User: What is the target, and where does the binder sit?

Reply: It is Csm2, a CRISPR system Cms protein from Desulfobacterales. The site is mostly helical, a hydrophobic patch bordered by charged side chains. All structures and binding effects here, however plausible, are computed rather than measured.

User: The target sequence is MRVADEIKAHFDKNKNHQFGDVPASTIVKWAESCKFKERQLTPTQMRRFYDAIRGVWDDPKMKNMADGDKLEEMFLARLIFLRPAFAGAVRKNKIPPAFKEIMDQSIQKVKKKKDMYKFVKFFEAIIQYAE
The starting minibinder, our first lead, is MSEKEVDKRARSIISKLNGDEFDKIISSPLYGDKKEKEELKKDYEEAISDLDENGDEDEEYKGLLKIFKRILKILIEELEKSLKS

Modelled complex:
């Protein structure tokens, strides 16, 4: 089963959940199951996407938030604008379509600080397990 | 939320994303040749289609999605103007 389908199924079953509600063990299992190979995930694109994601997470306004606080409109905008960047990267064969699908499924479940934390950890784990 | 309010908030966000931050979020060049602009337009169109979410229960988030889709449409309009030589 494709990881994007597993993520979708999880949230179909748990309609009140956001990304932060996903157990850490499930996040790790999803990331490990991706099994992307190094040649599928270009270092330049991964650095670009990771820098954007870390820019949101490392922002001083984010650090001052409580875990249950909703993300400011601007933070959500910065995350959502990764979606056209993913589309372009897929078109240029810089990332696989499966990676875009996984990211799109995840981003739409990021609404609060605790969701952002889990998303950052998921992204990092995907990169860590890529080989 | 009215269409006028959606448009106003979309343009406010665009003005705040201008410059270096905008480039970091959307790395495709807005100043590229005709082919690059057509490709960027397609990327924005795909992103709009990806923002149509089923099971949208949060009315505040639905409003934000309308604003974000309006932002992408404004950017497409700017690309279209630029593509008319």
């Amino acid at each position: 089963m494709r990881v994007a389908d597993e993520i979708k199924a999880h949230f179909d079953k748990n309609k009140n959940h956001q990304f932060g509600d996903v157990p850490a063990s499930t996040i790790v299992k999803w990331a490990e199951s991706c099994k992307f190979k190094e040649r599928q995930l270009t270092p330049t694109q991964m650095r670009r996407f990771y820098d954007a994601i870390r820019g949101v997470w490392d922002d001083p306004k984010m650090k001052n938030m409580a875990d249950g606080d909703k993300l400011e409109e601007m933070f959500l905008a910065r995350l959502i604008f990764l979606r056209p960047a993913f589309a372009g990267a897929v078109r240029k064969n810089k990332i696989p379509p499966a990676f875009k699908e996984i990211m799109d499924q995840s981003i739409q479940k990021v609404k609060k600080k605790k969701d952002m934390y889990k998303f950052v950890k998921f992204f990092e784990a995907i990169i860590q397990y890529a080989e | 939320m009215s269409e006028k309010e959606v448009d106003k908030r979309a343009r406010s966000i665009i003005s705040k994303l201008n410059g270096d931050e905008f480039d970091k979020i959307i790395s495709s060049p807005l100043y590229g040749d005709k082919k690059e602009k057509e490709e960027l337009k397609k990327d924005y169109e795909e992103a709009i289609s990806d923002l149509d979410e089923n099971g949208d229960e949060d009315e505040e988030y639905k409003g934000l999605l309308k604003i974000f889709k309006r932002i992408l449409k404004i950017l497409i309009e700017e690309l279209e103007k630029s593509l008319k030589s």

Binder I13 packs against target E73 and M74, while D43 touches target P84 and A87 and salt-bridges R91. Weaker or stronger with I13K/D43T?

Reply: Much weaker, by prediction, with no reliable pose. Adding charge at a packing position or removing an acid beside target R91 could each be responsible.

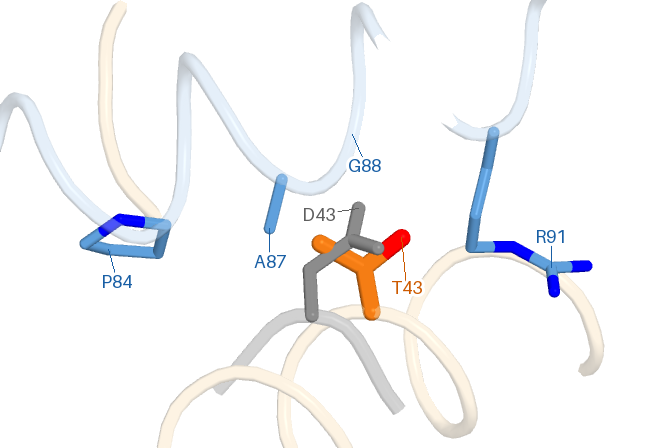
D43T near target P84, A87, G88 and R91, with the old side chain gray, the new one orange and target residues blue. These views use one predicted model apiece and draw its polar contacts as dashes; only those that persist from model to model count as bonds in the text.

User: Binder E57 has no steady contact, and I71 rests on target F81. Does E57R/I71N bind less or more avidly than the current lead?

Reply: Far less avidly, the prediction says, and again the pose is uncertain. Polar asparagine probably suits the aromatic ring poorly, though E57R may contribute.

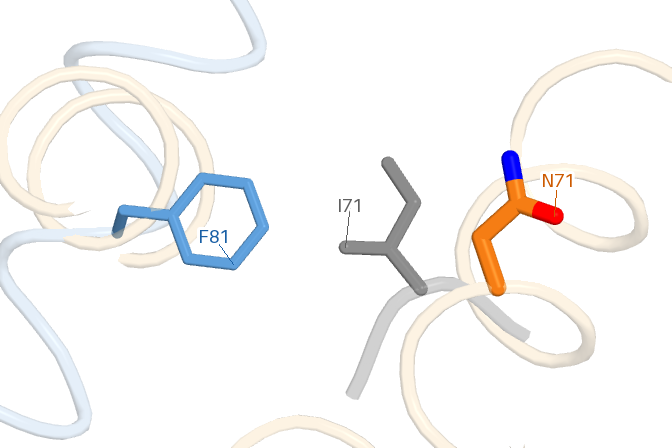
I71N, overlaid on the earlier pose, beside target F81.

User: Binder I25 lies against target F81, and L51 against target I80 and R83. Does I25W/L51Y hold the target more firmly?

Reply: No, less firmly in the model. W25 adds target A85 and Y51 hydrogen-bonds to the target's I80 backbone, but binder E46 trades target K100 for R91. The bulky rings may disturb the fit despite adding contacts.

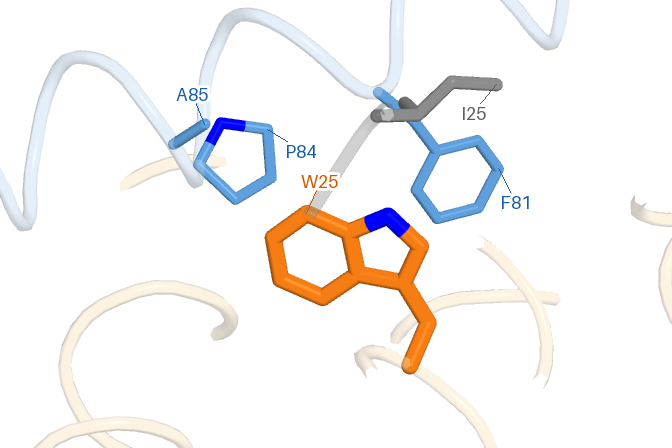
I25W with target F81, P84 and A85, the old binder overlaid on the new pose.

User: Binder L17 touches target M74, I26 touches target F81, and D58 grazes target K111. Weaker or stronger with L17Q/I26L/D58H?

Reply: Neither, by prediction, so the lead stays. None of the new residues makes steady contact, but the pose shifts and binder N18 picks up target M74 and R78, perhaps compensating.

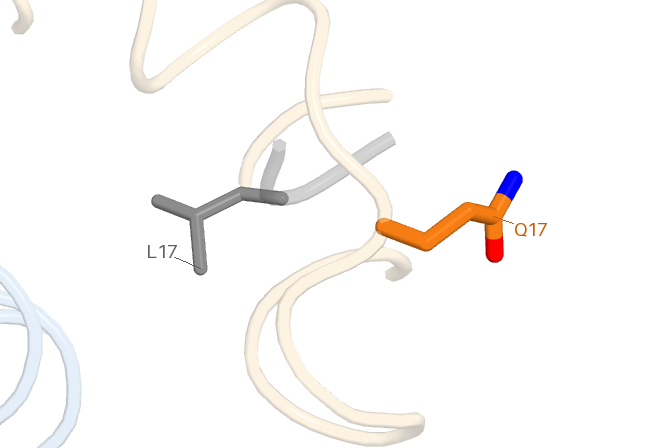
L17Q, the old binder overlaid on the new pose, with no target residue close enough to draw.

User: Binder D50 pairs with target K100 near the like-charged D104, I71 meets target F81, and K84 has no steady partner. Is D50E/I71L/K84A less or more avid?

Reply: More avid, as computed, and it becomes the current lead. E50 and L71 keep the same partners, A84 has none, and binder L75 now reaches target F81. Better packing around that ring may help, but no mutation is isolated.

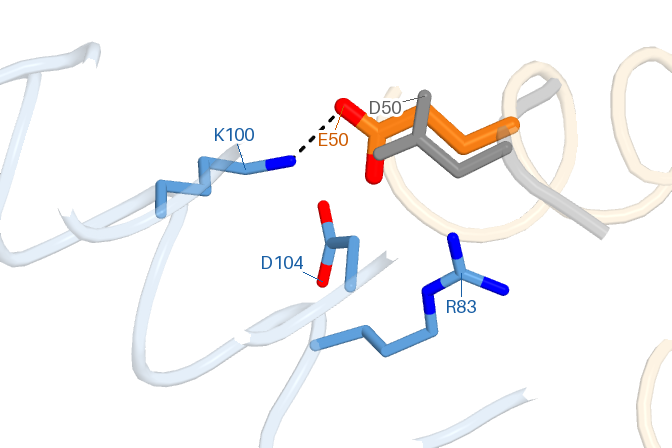
D50E with target R83, K100 and D104.

User: Binder Y44 sits on target P84, L51 on target I80 and R83, and L71 on target F81. Is the hold firmer with Y44H/L51M/L71I?

Reply: No, it is predicted to be less firm. All three keep their partners, but binder L75 leaves target F81 as position 71 reverts. That hints that leucine's shape fits better there.

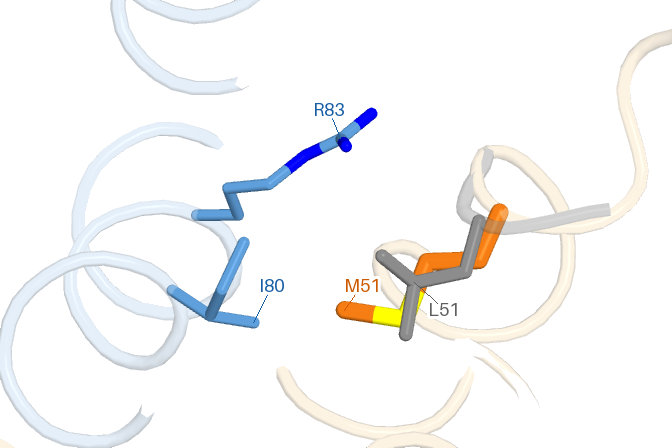
L51M with target I80 and R83.

User: Binder D20 has no steady contact, and D58 only brushes target K111. Weaker or stronger with D20Y/D58N?

Reply: Far weaker in the prediction. Neither new residue engages steadily, and packing on target E73, I80 and A87 thins. The contacts don't explain so large a drop.

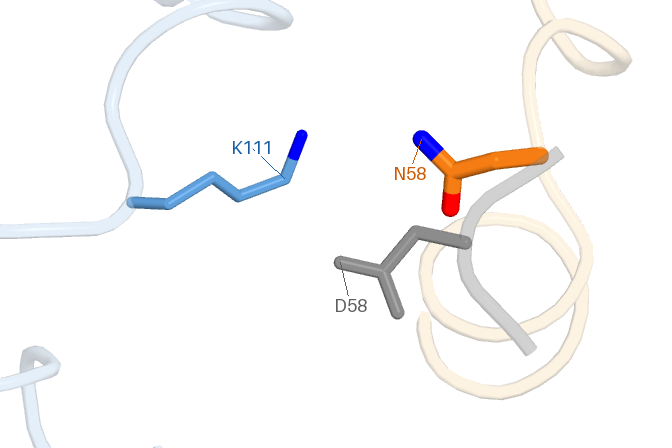
D58N near target K111.

User: Neither binder D20 nor N54 has a steady partner. Does D20Y/N54E bind less or more avidly?

Reply: More avidly, by prediction, making it the current lead. Y20 has no steady contact, while E54 salt-bridges target R83 and both packs against and hydrogen-bonds to Q108. Since both D20Y mutants share the tyrosine, the contrast likely comes from adding E54, keeping D58, or both.

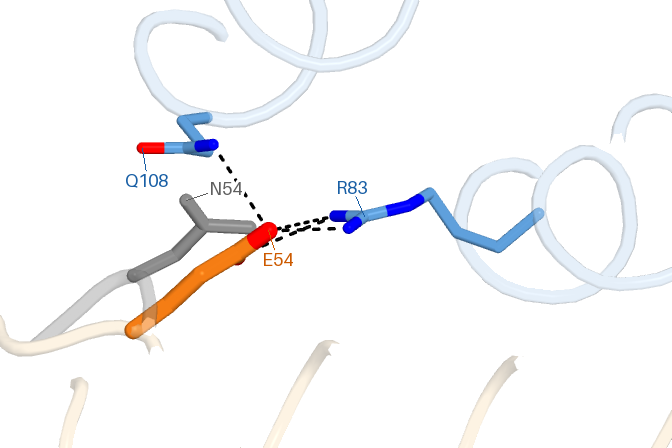
N54E with target R83 and Q108.

User: Binder K24 skims target R48 and A52, and F68 packs against target L76, A77 and I80. Does K24Y/F68Y bind more firmly?

Reply: No, much less firmly, as modelled. Y24 has no steady contact, while Y68 keeps the packing and hydrogen-bonds to the target backbone at E73 and A77. Its hydroxyl may crowd this spot, though K24Y could also be costly.

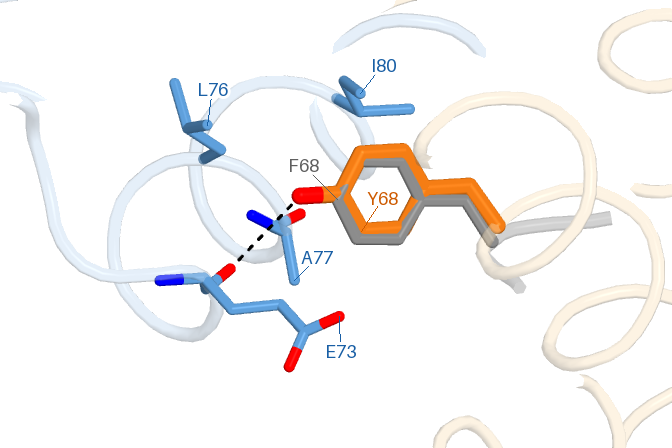
F68Y with target E73, L76, A77 and I80.

User: Binder I26 contacts target F81 and P84, and E60 pairs with target K70. Weaker or stronger with I26F/E60S?

Reply: Weaker, the model says. Both positions lose their partners, so giving up hydrophobic packing and a salt bridge together is the likely cost.

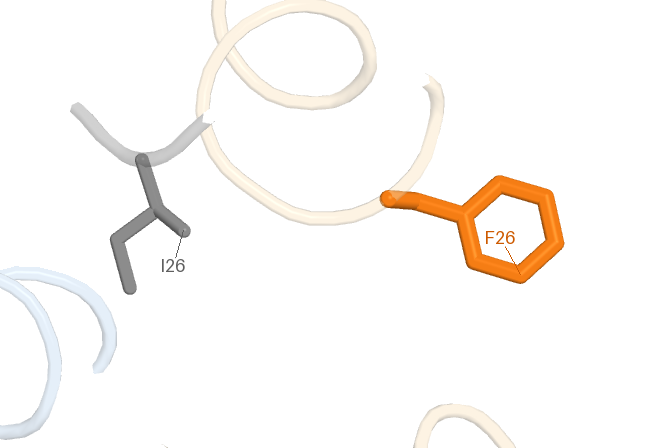
I26F, the old binder overlaid on the new pose, with no target residue within drawing range.

User: Binder E54 engages target R83 and Q108, and L75 leans on target F81. Is E54R/L75A less or more avid?

Reply: About equally avid, by prediction, so the lead is unchanged. Both positions disengage, but binder Y44 reaches target F81 and D43 regains target A87. Those gains may offset the losses, and E54's bridge appears dispensable.

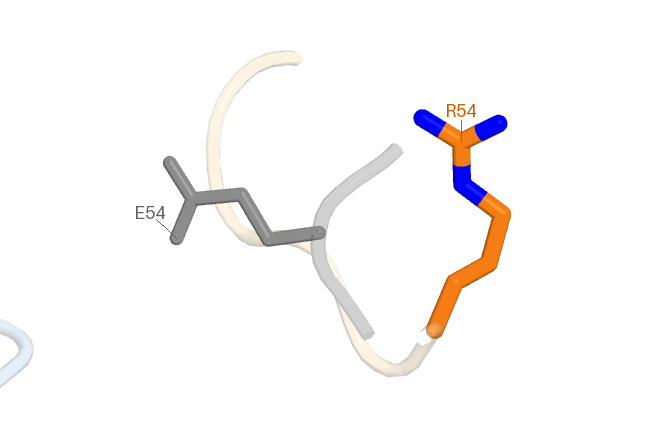
E54R, the old binder overlaid on the new pose, with no target residue near enough to show.

User: Binder F22 grazes target F81, E39 holds target R91 by a salt bridge and a backbone hydrogen bond, and Y61 touches target K111. Is F22I/E39Q/Y61M a firmer binder?

Reply: No, less firm in the prediction. I22 has no steady contact, M61 keeps its partner, and Q39 retains only the hydrogen bond. Binder E46 also lets go of target R91, so lost charge pairing is a plausible cause.

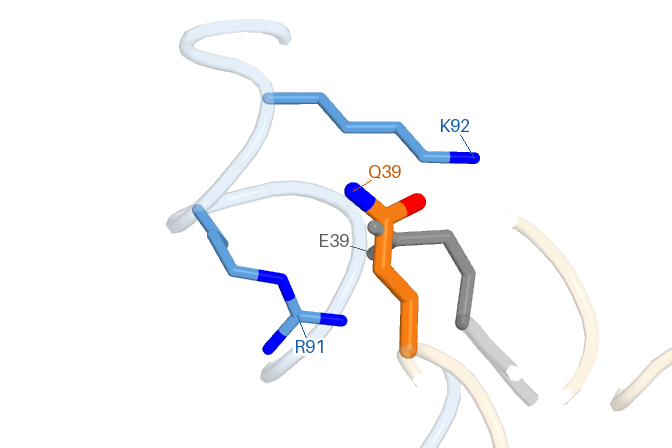
E39Q with target R91 and K92.

User: Binder K16 lies on target M74, and A47 on target R83 and P84. Weaker or stronger with K16Q/A47V?

Reply: Stronger, as computed, and this is now the current lead. Both keep their partners, and binder Y20 gains target M74, although E21 loses target R78. Valine may fill the space against the proline better, but K16Q could share the credit.

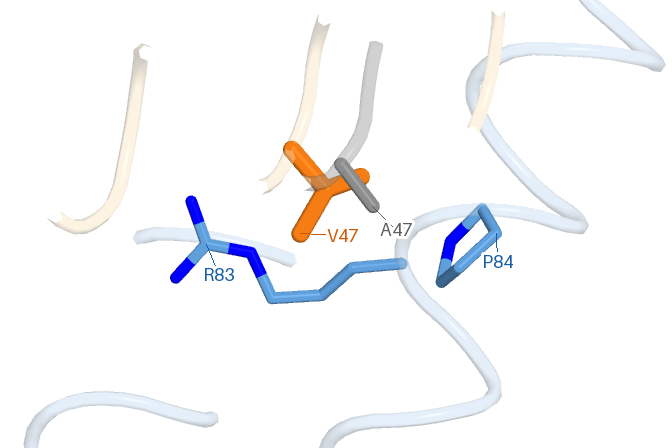
A47V with target R83 and P84.

User: Binder R9 pairs with target E73, Y20 packs on target M74 and R78, and E54 engages target R83 and Q108. Does R9K/Y20D/E54N bind less or more avidly?

Reply: Less avidly, by prediction. K9 preserves the salt bridge, but D20 and N54 make no steady contact. Since E54 was replaced earlier without a net cost, the tyrosine's lost packing may matter more.

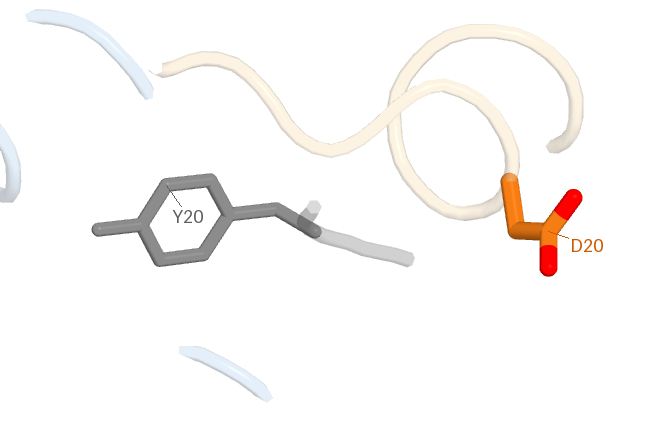
Y20D, the old binder overlaid on the new pose, with no target residue close enough to draw.

User: Binder Y44 rests on target P84, and F68 on target L76, A77 and I80. Does Y44V/F68H grip more firmly?

Reply: Yes, more firmly in the model, and it becomes the current lead. V44 keeps target P84, and H68 keeps only target I80. Elsewhere, binder E60 and Y61 pack against target K70 and L17 gains target R78, while I13 and Y20 leave target M74. Smaller side chains may let the binder settle differently.

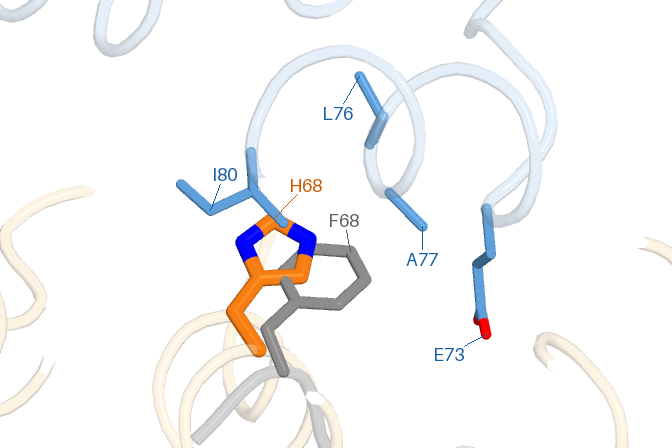
F68H with target E73, L76, A77 and I80.

User: Binder V44 touches target P84, H68 touches target I80, and K73 has no steady contact. Weaker or stronger with V44Y/H68L/K73E?

Reply: Much weaker, by prediction. Y44 keeps its partner, L68 adds target A77, and the binder's E73 makes no steady contact. Binder L17, F22 and Y61 lose packing on target R78, F81 and K70, respectively. The previous fit may be undone, though the mutation responsible is unclear.

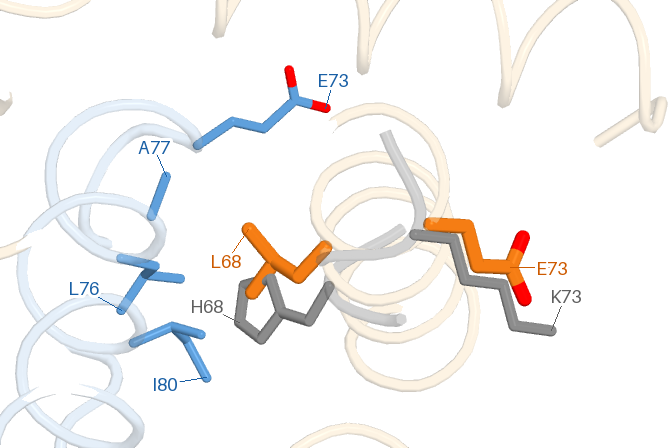
H68L and K73E with target E73, L76, A77 and I80.

User: Binder G63 has no steady partner, and L72 packs against target F81. Is G63P/L72N less or more avid?

Reply: Less avid, as predicted. P63 has no steady contact, N72 only skims target I80, F81 and P84, and binder E60 and Y61 lose their packing on target K70. Asparagine likely covers the hydrophobic patch poorly, and proline may distort the loop.

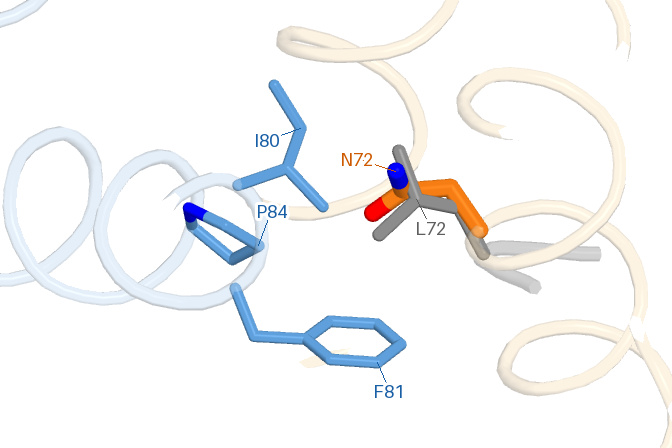
L72N with target I80, F81 and P84.

User: Which design is best overall?

Reply: The Y44V/F68H mutant, predicted to bind far better than the start, with a confident interface. Altogether it carries K16Q/D20Y/Y44V/A47V/D50E/N54E/F68H/I71L/K84A.

Its sequence is MSEKEVDKRARSIISQLNGYEFDKIISSPLYGDKKEKEELKKDVEEVISELDEEGDEDEEYKGLLKIHKRLLKILIEELEKSLAS

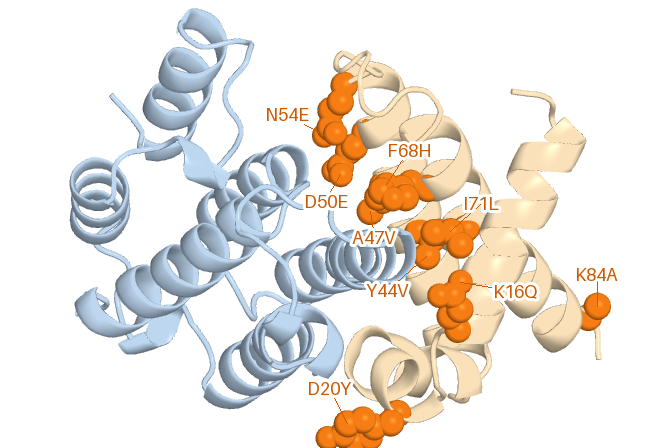
The final complex, with the target pale blue, the binder pale orange and side chains changed from the start as orange spheres.

User: What does this target want from a binder?

Reply: The predictions favor hydrophobic cover over target A77, F81 and P84, supplied by binder L17, F22, I26, L71 and L72, with compact valines at 44 and 47. Histidine at binder position 68 meets target I80 in the best design.

Around that patch they favor complementary charges: binder E39 and D43 for target R91, E46 and E50 for target K100, E60 for target K70, and R9 for target E73. Binder E54 adds a bridge to target R83, though it seems replaceable.

They disfavor mutants with asparagine at binder 71 or 72, larger aromatics at 25, 26, 51 or 68, or neutral replacements for the acids facing target R91. Because mutations came in groups, each preference is an inference. Extra contacts alone do not assure better predicted binding.